# Shaping a minibinder against UPF0734 protein DDB_G0273871/DDB_G0273177

The target is UPF0734 protein DDB_G0273871/DDB_G0273177, or possibly one domain of it. Its binding site combines helices and loops rich in polar and charged side chains.

Target sequence: MDSCDYKSYAQALDLVNDKELIEEYKKYHKNVWKEVNEALCSIGIKKMKIFLLGTHLFMYYEARADFDPKIDFQKYTELTPKANEWDNLMRKFQQKISDIPENQLGEWWSPMDLVYDLDWFKQQQ

Starting binder, 82 residues: SLAEILHLIALITHAQGLIVENKAELAKAIAKLEKYKNDKSDDGKAKRRRWRQLKKNAEAMIQQQQDRVARQTVKLQAVIAQ

This is the structural model for those sequences.
């Protein structure tokens, strides 16, 4: 029996504007460490995709309806040394989005507002 | 439990190692900024922008790992006291 609803989440982040660092970031994500993948699944993430345009990252994921990105992503990084190590390594490549006031940003990844969902139409039917 | 204590010790020890590594990255960024401080070419300017950002990143990573060590140490002390 399917016991929970899943919701869609999106977050944004930039990469340091350095071609060599951008390519290295992409290379790391072609073979993400097993421990990181397992930790992400363990906190309730069912799907995750990270897209890149220029220096702009867009992370789309689906997780349990009561998922809290601030609490649950911190929890993930505290599960094993490898998860913390991966998170620490990724900071080398990342930077905050520069054209948004800092008080609207998360520590690194920033949550994005959901401004349209086709399912809003379907729920009214 | 003993398993919970050993787990927390492993997490703390690992985070302390990352602080050392991040401090080395910070020192590298500082040295690179000194290396390029008088290079007025476009390449020199690009290098300073890169290393200023990497310095800022290393400083943030040090602070984040120090905060993690502090939180996990408090948690460990509480588990031991039980």
């Amino acid at each position: 029996m399917d016991s929970c609803d899943y919701k869609s989440y999106a977050q944004a982040l930039d990469l340091v504007n350095d071609k060599e660092l951008i390519e290295e970031y992409k290379k790391y994500h072609k073979n993400v460490w097993k421990e990181v993948n397992e930790a992400l699944c363990s906190i309730g993430i069912k799907k995750m995709k990270i897209f890149l345009l220029g220096t702009h990252l867009f992370m789309y994921y689906e997780a349990r309806a009561d998922f809290d990105p601030k609490i649950d992503f911190q929890k993930y990084t505290e599960l094993t040394p490898k998860a913390n190590e991966w998170d620490n390594l990724m900071r080398k490549f990342q930077q905050k989005i520069s054209d948004i006031p800092e008080n609207q940003l998360g520590e690194w990844w920033s949550p994005m507002d959901l401004v349209y969902d086709l399912d809003w139409f379907k729920q009214q039917q | 439990s003993l398993a919970e204590i050993l787990h927390l010790i492993a997490l703390i020890t690992h985070a302390q190692g990352l602080i050392v590594e991040n401090k080395a990255e910070l020192a590298k960024a500082i040295a690179k900024l000194e290396k390029y401080k008088n290079d007025k070419s476009d390449d020199g300017k690009a290098k300073r922008r890169r290393w200023r950002q990497l310095k800022k990143n290393a400083e943030a990573m040090i602070q984040q790992q120090q905060d993690r060590v502090a939180r996990q140490t408090v948690k460990l002390q509480a588990v031991i006291a039980q």

The binder meets the site with two helices. Each step mutates the best binder so far, called the template. All structures and binding effects here come from computation, not experiment.

## Step 1: Met61 to Leu

Binder Met61, in helix 2, rests against target Asn88 and Arg91. With leucine there, predicted affinity improves. Leu61 touches the same residues, so contacts do not explain the gain, although binder Arg68 adds packing against target Thr77. This variant becomes the template.

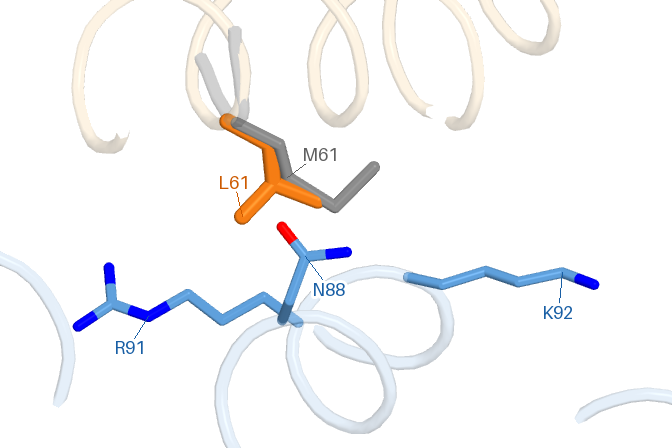
Met61 to Leu beside target Asn88, Arg91 and Lys92, with the old side chain gray, the new one orange and target residues blue. Dashes in these pictures mark polar contacts in a single prediction; the text counts only contacts that most of the models share.

## Step 2: Arg50 to Lys, Lys75 to Arg

In helix 2, Arg50 touches target Leu21 and forms salt bridges with Asp18 and Glu20, while binder Lys75 has no lasting partner. Given both mutations, the variant is expected to surpass the template. Lys50 keeps target Asp18 and Leu21 but not Glu20, and binder Arg75 stays free. Neither can be credited alone, and both carry forward.

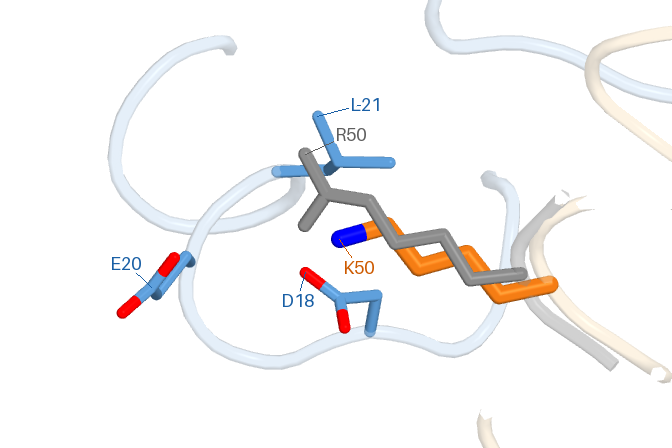
Arg50 to Lys beside target Asp18, Glu20 and Leu21.

## Step 3: Asn57 to Trp, Arg68 to Asn

Also in helix 2, Asn57 hydrogen-bonds to the target backbone at Arg91, Lys92 and Gln94. Binder Arg68 bonds to target Thr77 and Asn84 and pairs with Glu78. Replacing both makes for a far worse predicted binder. The variant cannot be placed reliably, perhaps because both polar anchors are gone.

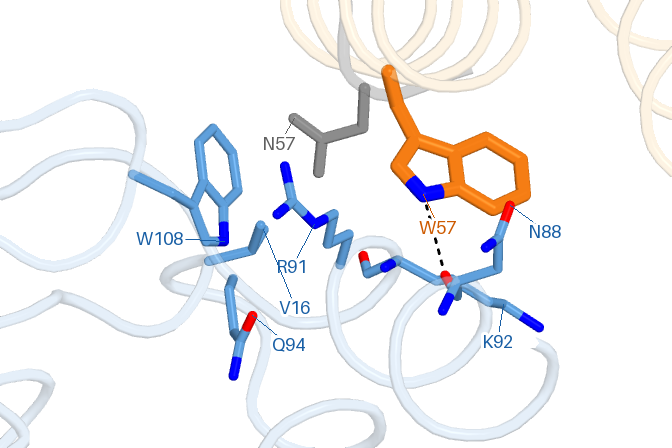
Asn57 to Trp near target Val16, Arg91, Lys92 and Gln94.

## Step 4: Asn57 to Trp, Arg68 to Tyr

The same anchors are replaced, now with tyrosine at 68. The pair pushes predicted binding downward. Trp57 lies against target Val16 and Gln95, binder Tyr68 keeps the bond to the target's Thr77 backbone, and binder Lys50 loses its contacts. Bulky tryptophan may displace the helix while giving up asparagine's backbone bonds.

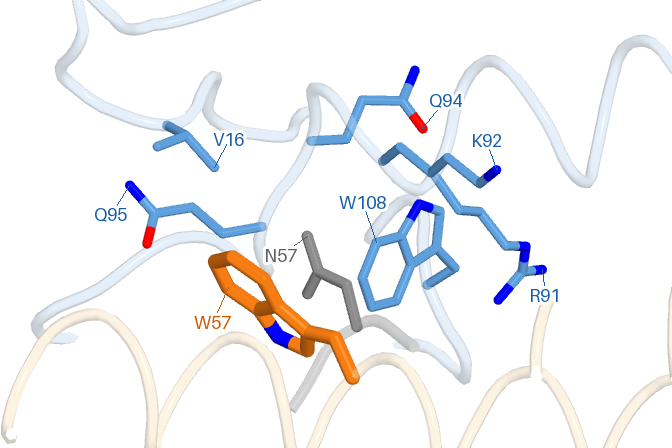
Asn57 to Trp near target Val16, Arg91, Gln94 and Gln95.

## Step 5: Leu61 to Thr, Arg68 to Asn

Leu61 covers target Asn88 and Arg91, while binder Arg68 spans target Thr77, Glu78 and Asn84. The computed outcome of mutating both is a loss. Thr61 keeps its partners, but Asn68 only touches target Glu78. It is probably too short to replace arginine's bonds, though either mutation could contribute.

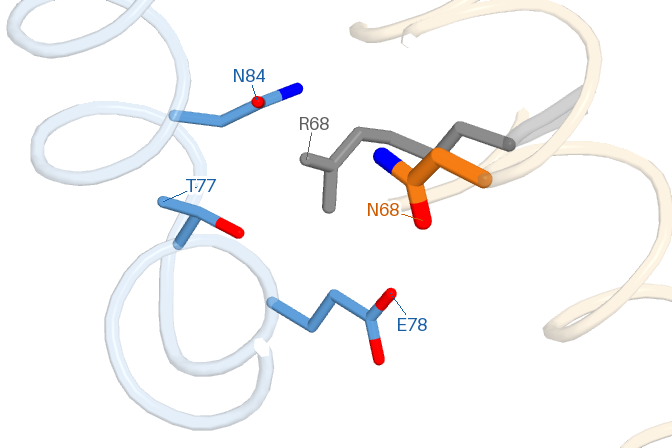
Arg68 to Asn beside target Thr77, Glu78 and Asn84.

## Step 6: His14 to Asn, Leu61 to Met

His14, in helix 1, touches target Pro81 and bonds to Glu85; binder Leu61 meets target Asn88 and Arg91. Compared with the template, the predicted result is a wash. Asn14 adds a bond to target Asn84, while binder Met61 loses target Asn88. The effects may cancel or both be small.

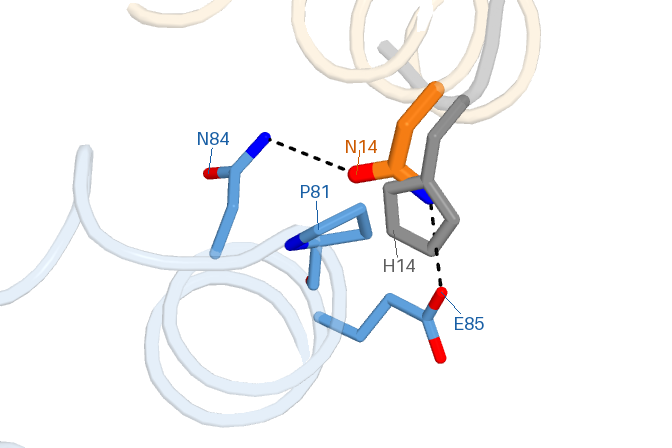
His14 to Asn beside target Pro81, Asn84 and Glu85.

## Step 7: Leu61 to Glu

A charged side chain replaces the leucine lying on target Asn88 and Arg91. Predicted affinity worsens sharply. Glu61 does form a salt bridge with target Arg91, but this probably cannot repay the cost of stripping water from a carboxylate.

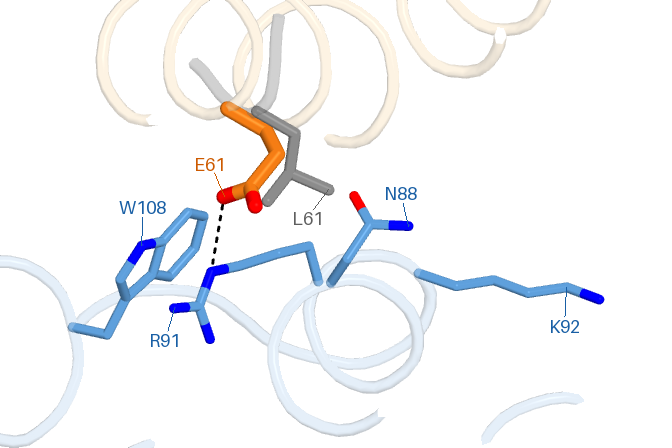
Leu61 to Glu among target Asn88, Arg91, Lys92 and Trp108.

## Step 8: His14 to Gln, Leu18 to Gln

His14 contacts target Pro81 and Glu85, and its helix 1 neighbor Leu18 covers target Asn84, Glu85 and Asn88. With both as glutamine, the variant is expected to fall far short of the template. Gln14 trades its bond to target Glu85 for one to Asn84, and binder Gln18 retains only target Asn88, now hydrogen-bonded. Lost nonpolar packing is a plausible cause, but neither mutation is isolated.

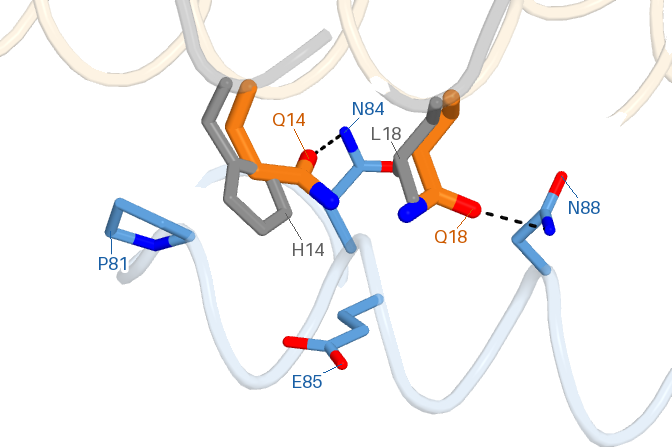
His14 to Gln and Leu18 to Gln beside target Pro81, Asn84, Glu85 and Asn88.

## Step 9: Glu25 to His

Glu25, in helix 1, only grazes target Lys92. Histidine here makes for a worse predicted binder. It finds no stable partner, and binder His14 loses its bond to target Glu85. The glutamate may have offered longer-range attraction to the lysine.

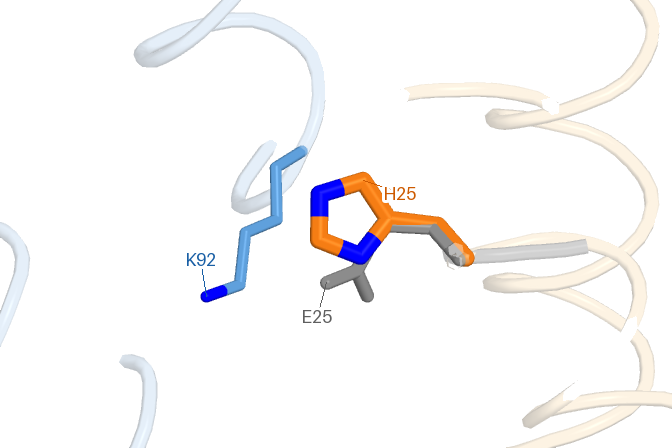
Glu25 to His near target Lys92.

## Step 10: Gln65 to Gly

Gln65, in helix 2, hydrogen-bonds to target Asn84 and Asn88. Glycine pushes predicted binding steeply downward. Lacking a side chain, it reaches neither asparagine, and its flexibility may also weaken the helix.

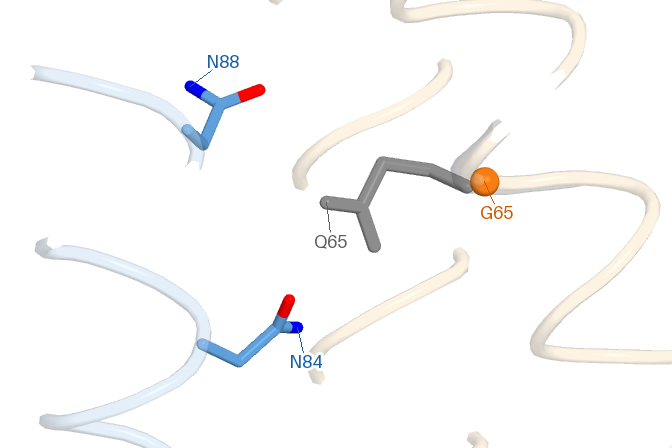
Gln65 to Gly beside target Asn84 and Asn88.

## Step 11: Arg68 to Tyr

Arg68 bonds to target Thr77 and Asn84 and pairs with Glu78. For tyrosine alone, the prediction is an improvement. The ring lies against all these residues and keeps the bond to the Thr77 backbone, while binder His7 and Leu11 gain contacts around target Glu78. Broader packing apparently outweighs the lost salt bridge. Tyr68 joins the template, and the comparison implicates Trp57 in step 4.

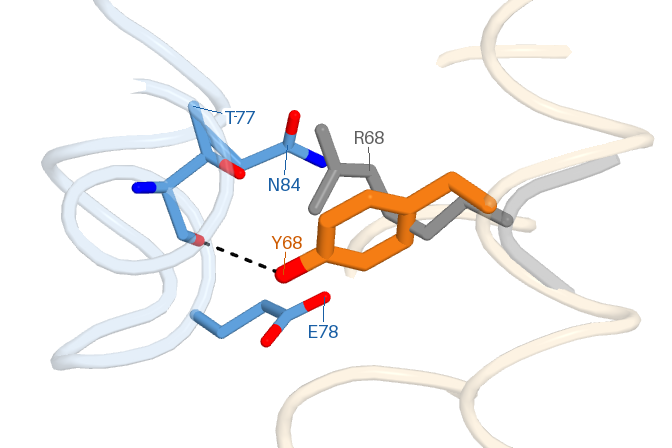
Arg68 to Tyr beside target Thr77, Glu78 and Asn84.

## Step 12: His14 to Ser, Arg75 to Lys

His14 contacts target Pro81 and Glu85, and in this template binder Arg75 pairs with target Glu78. Together the mutations bring neither a predicted gain nor a loss. Serine still bonds to Glu85 and lysine still pairs with Glu78, which may be enough.

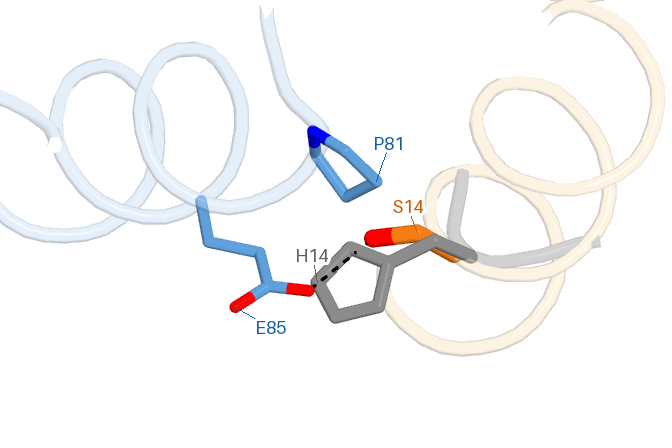
His14 to Ser beside target Pro81 and Glu85.

## Step 13: Leu54 to Trp, Gln65 to Thr

Leu54, in helix 2, touches target Leu21, while binder Gln65 bridges target Asn84 and Asn88. With both changed, predicted affinity worsens. Trp54 adds contact with target Lys92, but binder Thr65 bonds only to target Asn88. Threonine's short reach or tryptophan's bulk could be responsible.

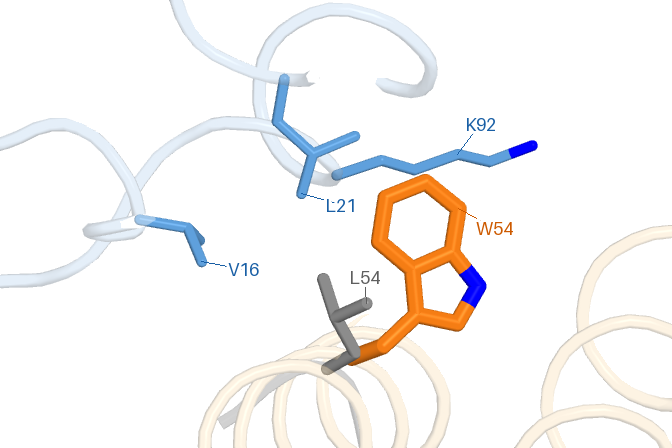
Leu54 to Trp beside target Val16, Leu21 and Lys92.

## Step 14: Asn57 to Glu, Leu61 to Glu

Asn57 holds the target backbone, and binder Leu61 covers target Asn88 and Arg91. Given glutamate at both, the variant is expected to bind far more weakly than the template. No reliable bound arrangement emerges. Step 7 suggests that the charge at 61 is at least partly responsible.

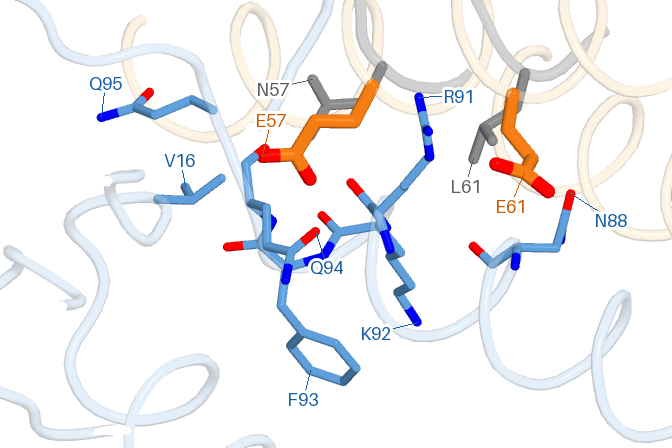
Asn57 to Glu and Leu61 to Glu, overlaid on the template's pose, near target Asn88, Arg91, Lys92 and Gln94.

## Step 15: Leu61 to Met, Tyr68 to Arg

Leu61 meets target Asn88 and Arg91, and binder Tyr68 lies across target Thr77, Glu78 and Asn84. Restoring both starting residues makes for a far worse predicted binder. Arg68 regains its salt bridge, but Met61 loses target Asn88 and binder His7 disengages. Losing the ring probably matters, as step 11 suggests.

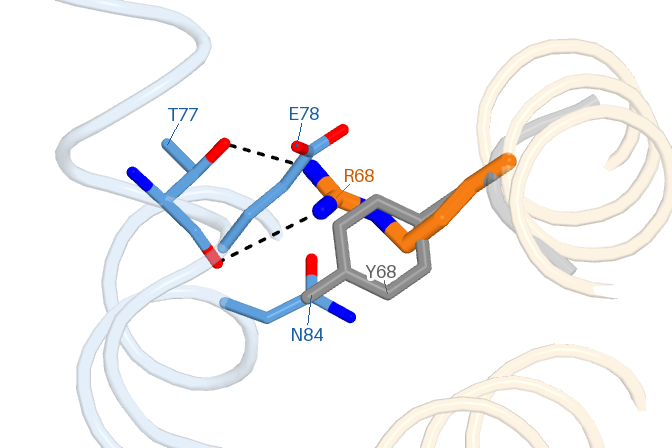
Tyr68 to Arg beside target Thr77, Glu78 and Asn84.

## Step 16: Asn57 to Glu

Asn57 bonds to the backbone of target Arg91, Lys92 and Gln94. Glutamate alone drives predicted binding far down. It merely brushes Arg91, and binder Lys50 loses its packing. Unlike an amide, a carboxylate cannot donate hydrogen bonds to backbone carbonyls, which likely explains the drop.

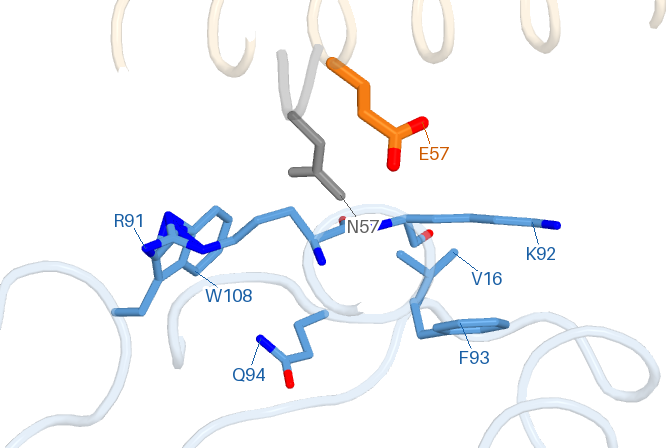
Asn57 to Glu near target Arg91, Lys92, Phe93 and Gln94.

## Step 17: Arg71 to Lys

Arg71, in helix 2, leans on target Gln74. For lysine, the prediction is a wash. It pairs with target Glu78 instead, apparently an even trade.

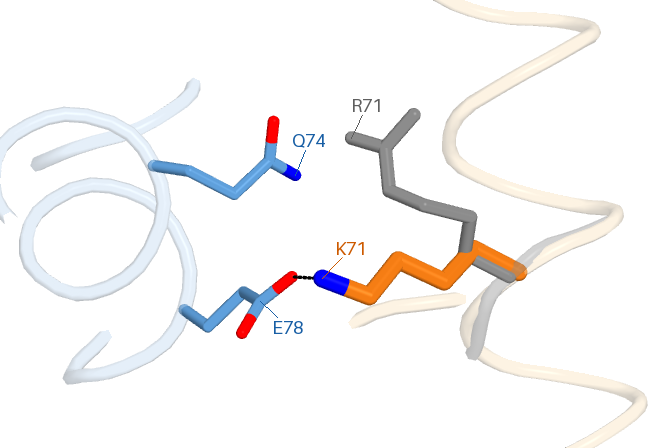
Arg71 to Lys beside target Gln74 and Glu78.

## Step 18: Leu61 to Met

Leu61, against target Asn88 and Arg91, now changes alone. The computed outcome is about level with the template. Met61 touches target Arg91 and Lys92. Leucine's advantage in step 1 thus seems to depend on context, and the loss in step 15 points mainly to position 68.

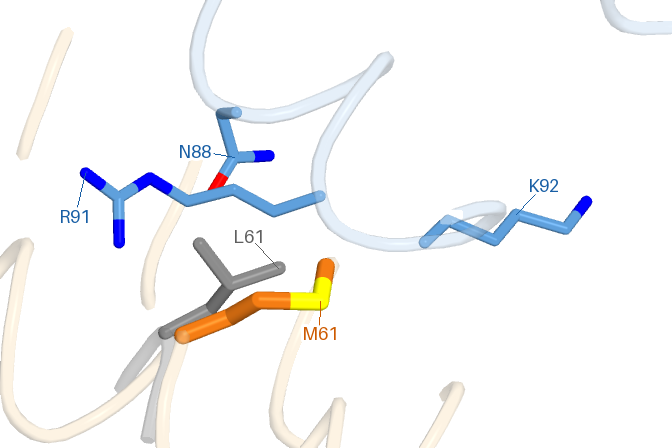
Leu61 to Met beside target Asn88, Arg91 and Lys92.

## Step 19: His14 to Ser

His14 rests on target Pro81 and Glu85 and bonds to the latter. With serine alone, predicted affinity is maintained. Only the hydrogen bond remains, suggesting that the ring's packing is dispensable.

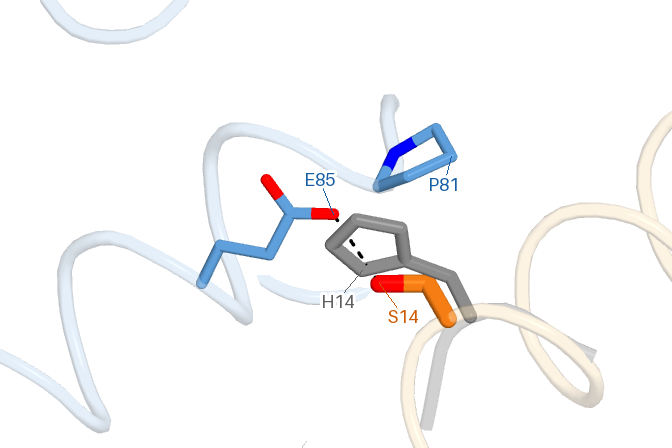
His14 to Ser beside target Pro81 and Glu85.

## The resulting design

The best design is the template from step 11, carrying Arg50 to Lys, Met61 to Leu, Arg68 to Tyr and Lys75 to Arg. It is predicted to bind far better than the start, and its interface is modelled with confidence.

Final sequence: SLAEILHLIALITHAQGLIVENKAELAKAIAKLEKYKNDKSDDGKAKRRKWRQLKKNAEALIQQQQDYVARQTVRLQAVIAQ

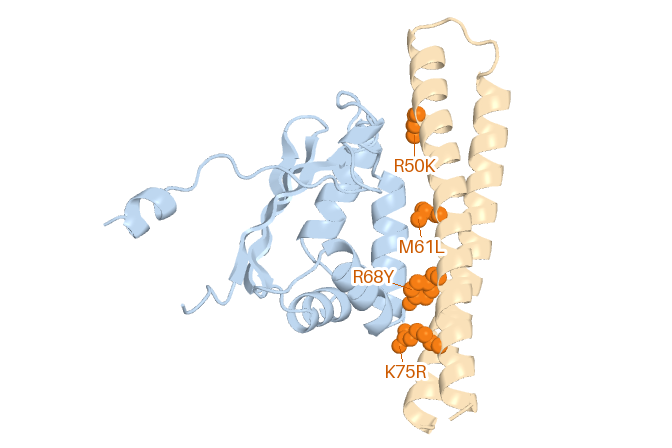
The final complex, with the target pale blue, the binder pale orange and side chains that differ from the start as orange spheres.

## What this target wants from a binder

The predictions favor an interface carried by binder positions 57, 61, 65 and 68 in helix 2. Position 57 prefers a small amide that bonds to the target backbone, and 61 a nonpolar leucine or methionine against target Arg91. Glutamine at 65 reaches both target Asn84 and Asn88, while tyrosine at 68 covers target Thr77, Glu78 and Asn84.

In helix 1, they favor keeping Glu25 and, less certainly, Leu18. Binder position 14 accepts histidine or serine bonded to target Glu85, and positions 71 and 75 in helix 2 appear to accept either lysine or arginine.

The predictions argue against glutamate at 57 or 61, tryptophan at 57 and glycine at 65. They also warn against choosing a side chain for its salt bridge alone: at both 61 and 68, an uncharged residue that packs well is expected to outperform one that pairs charges.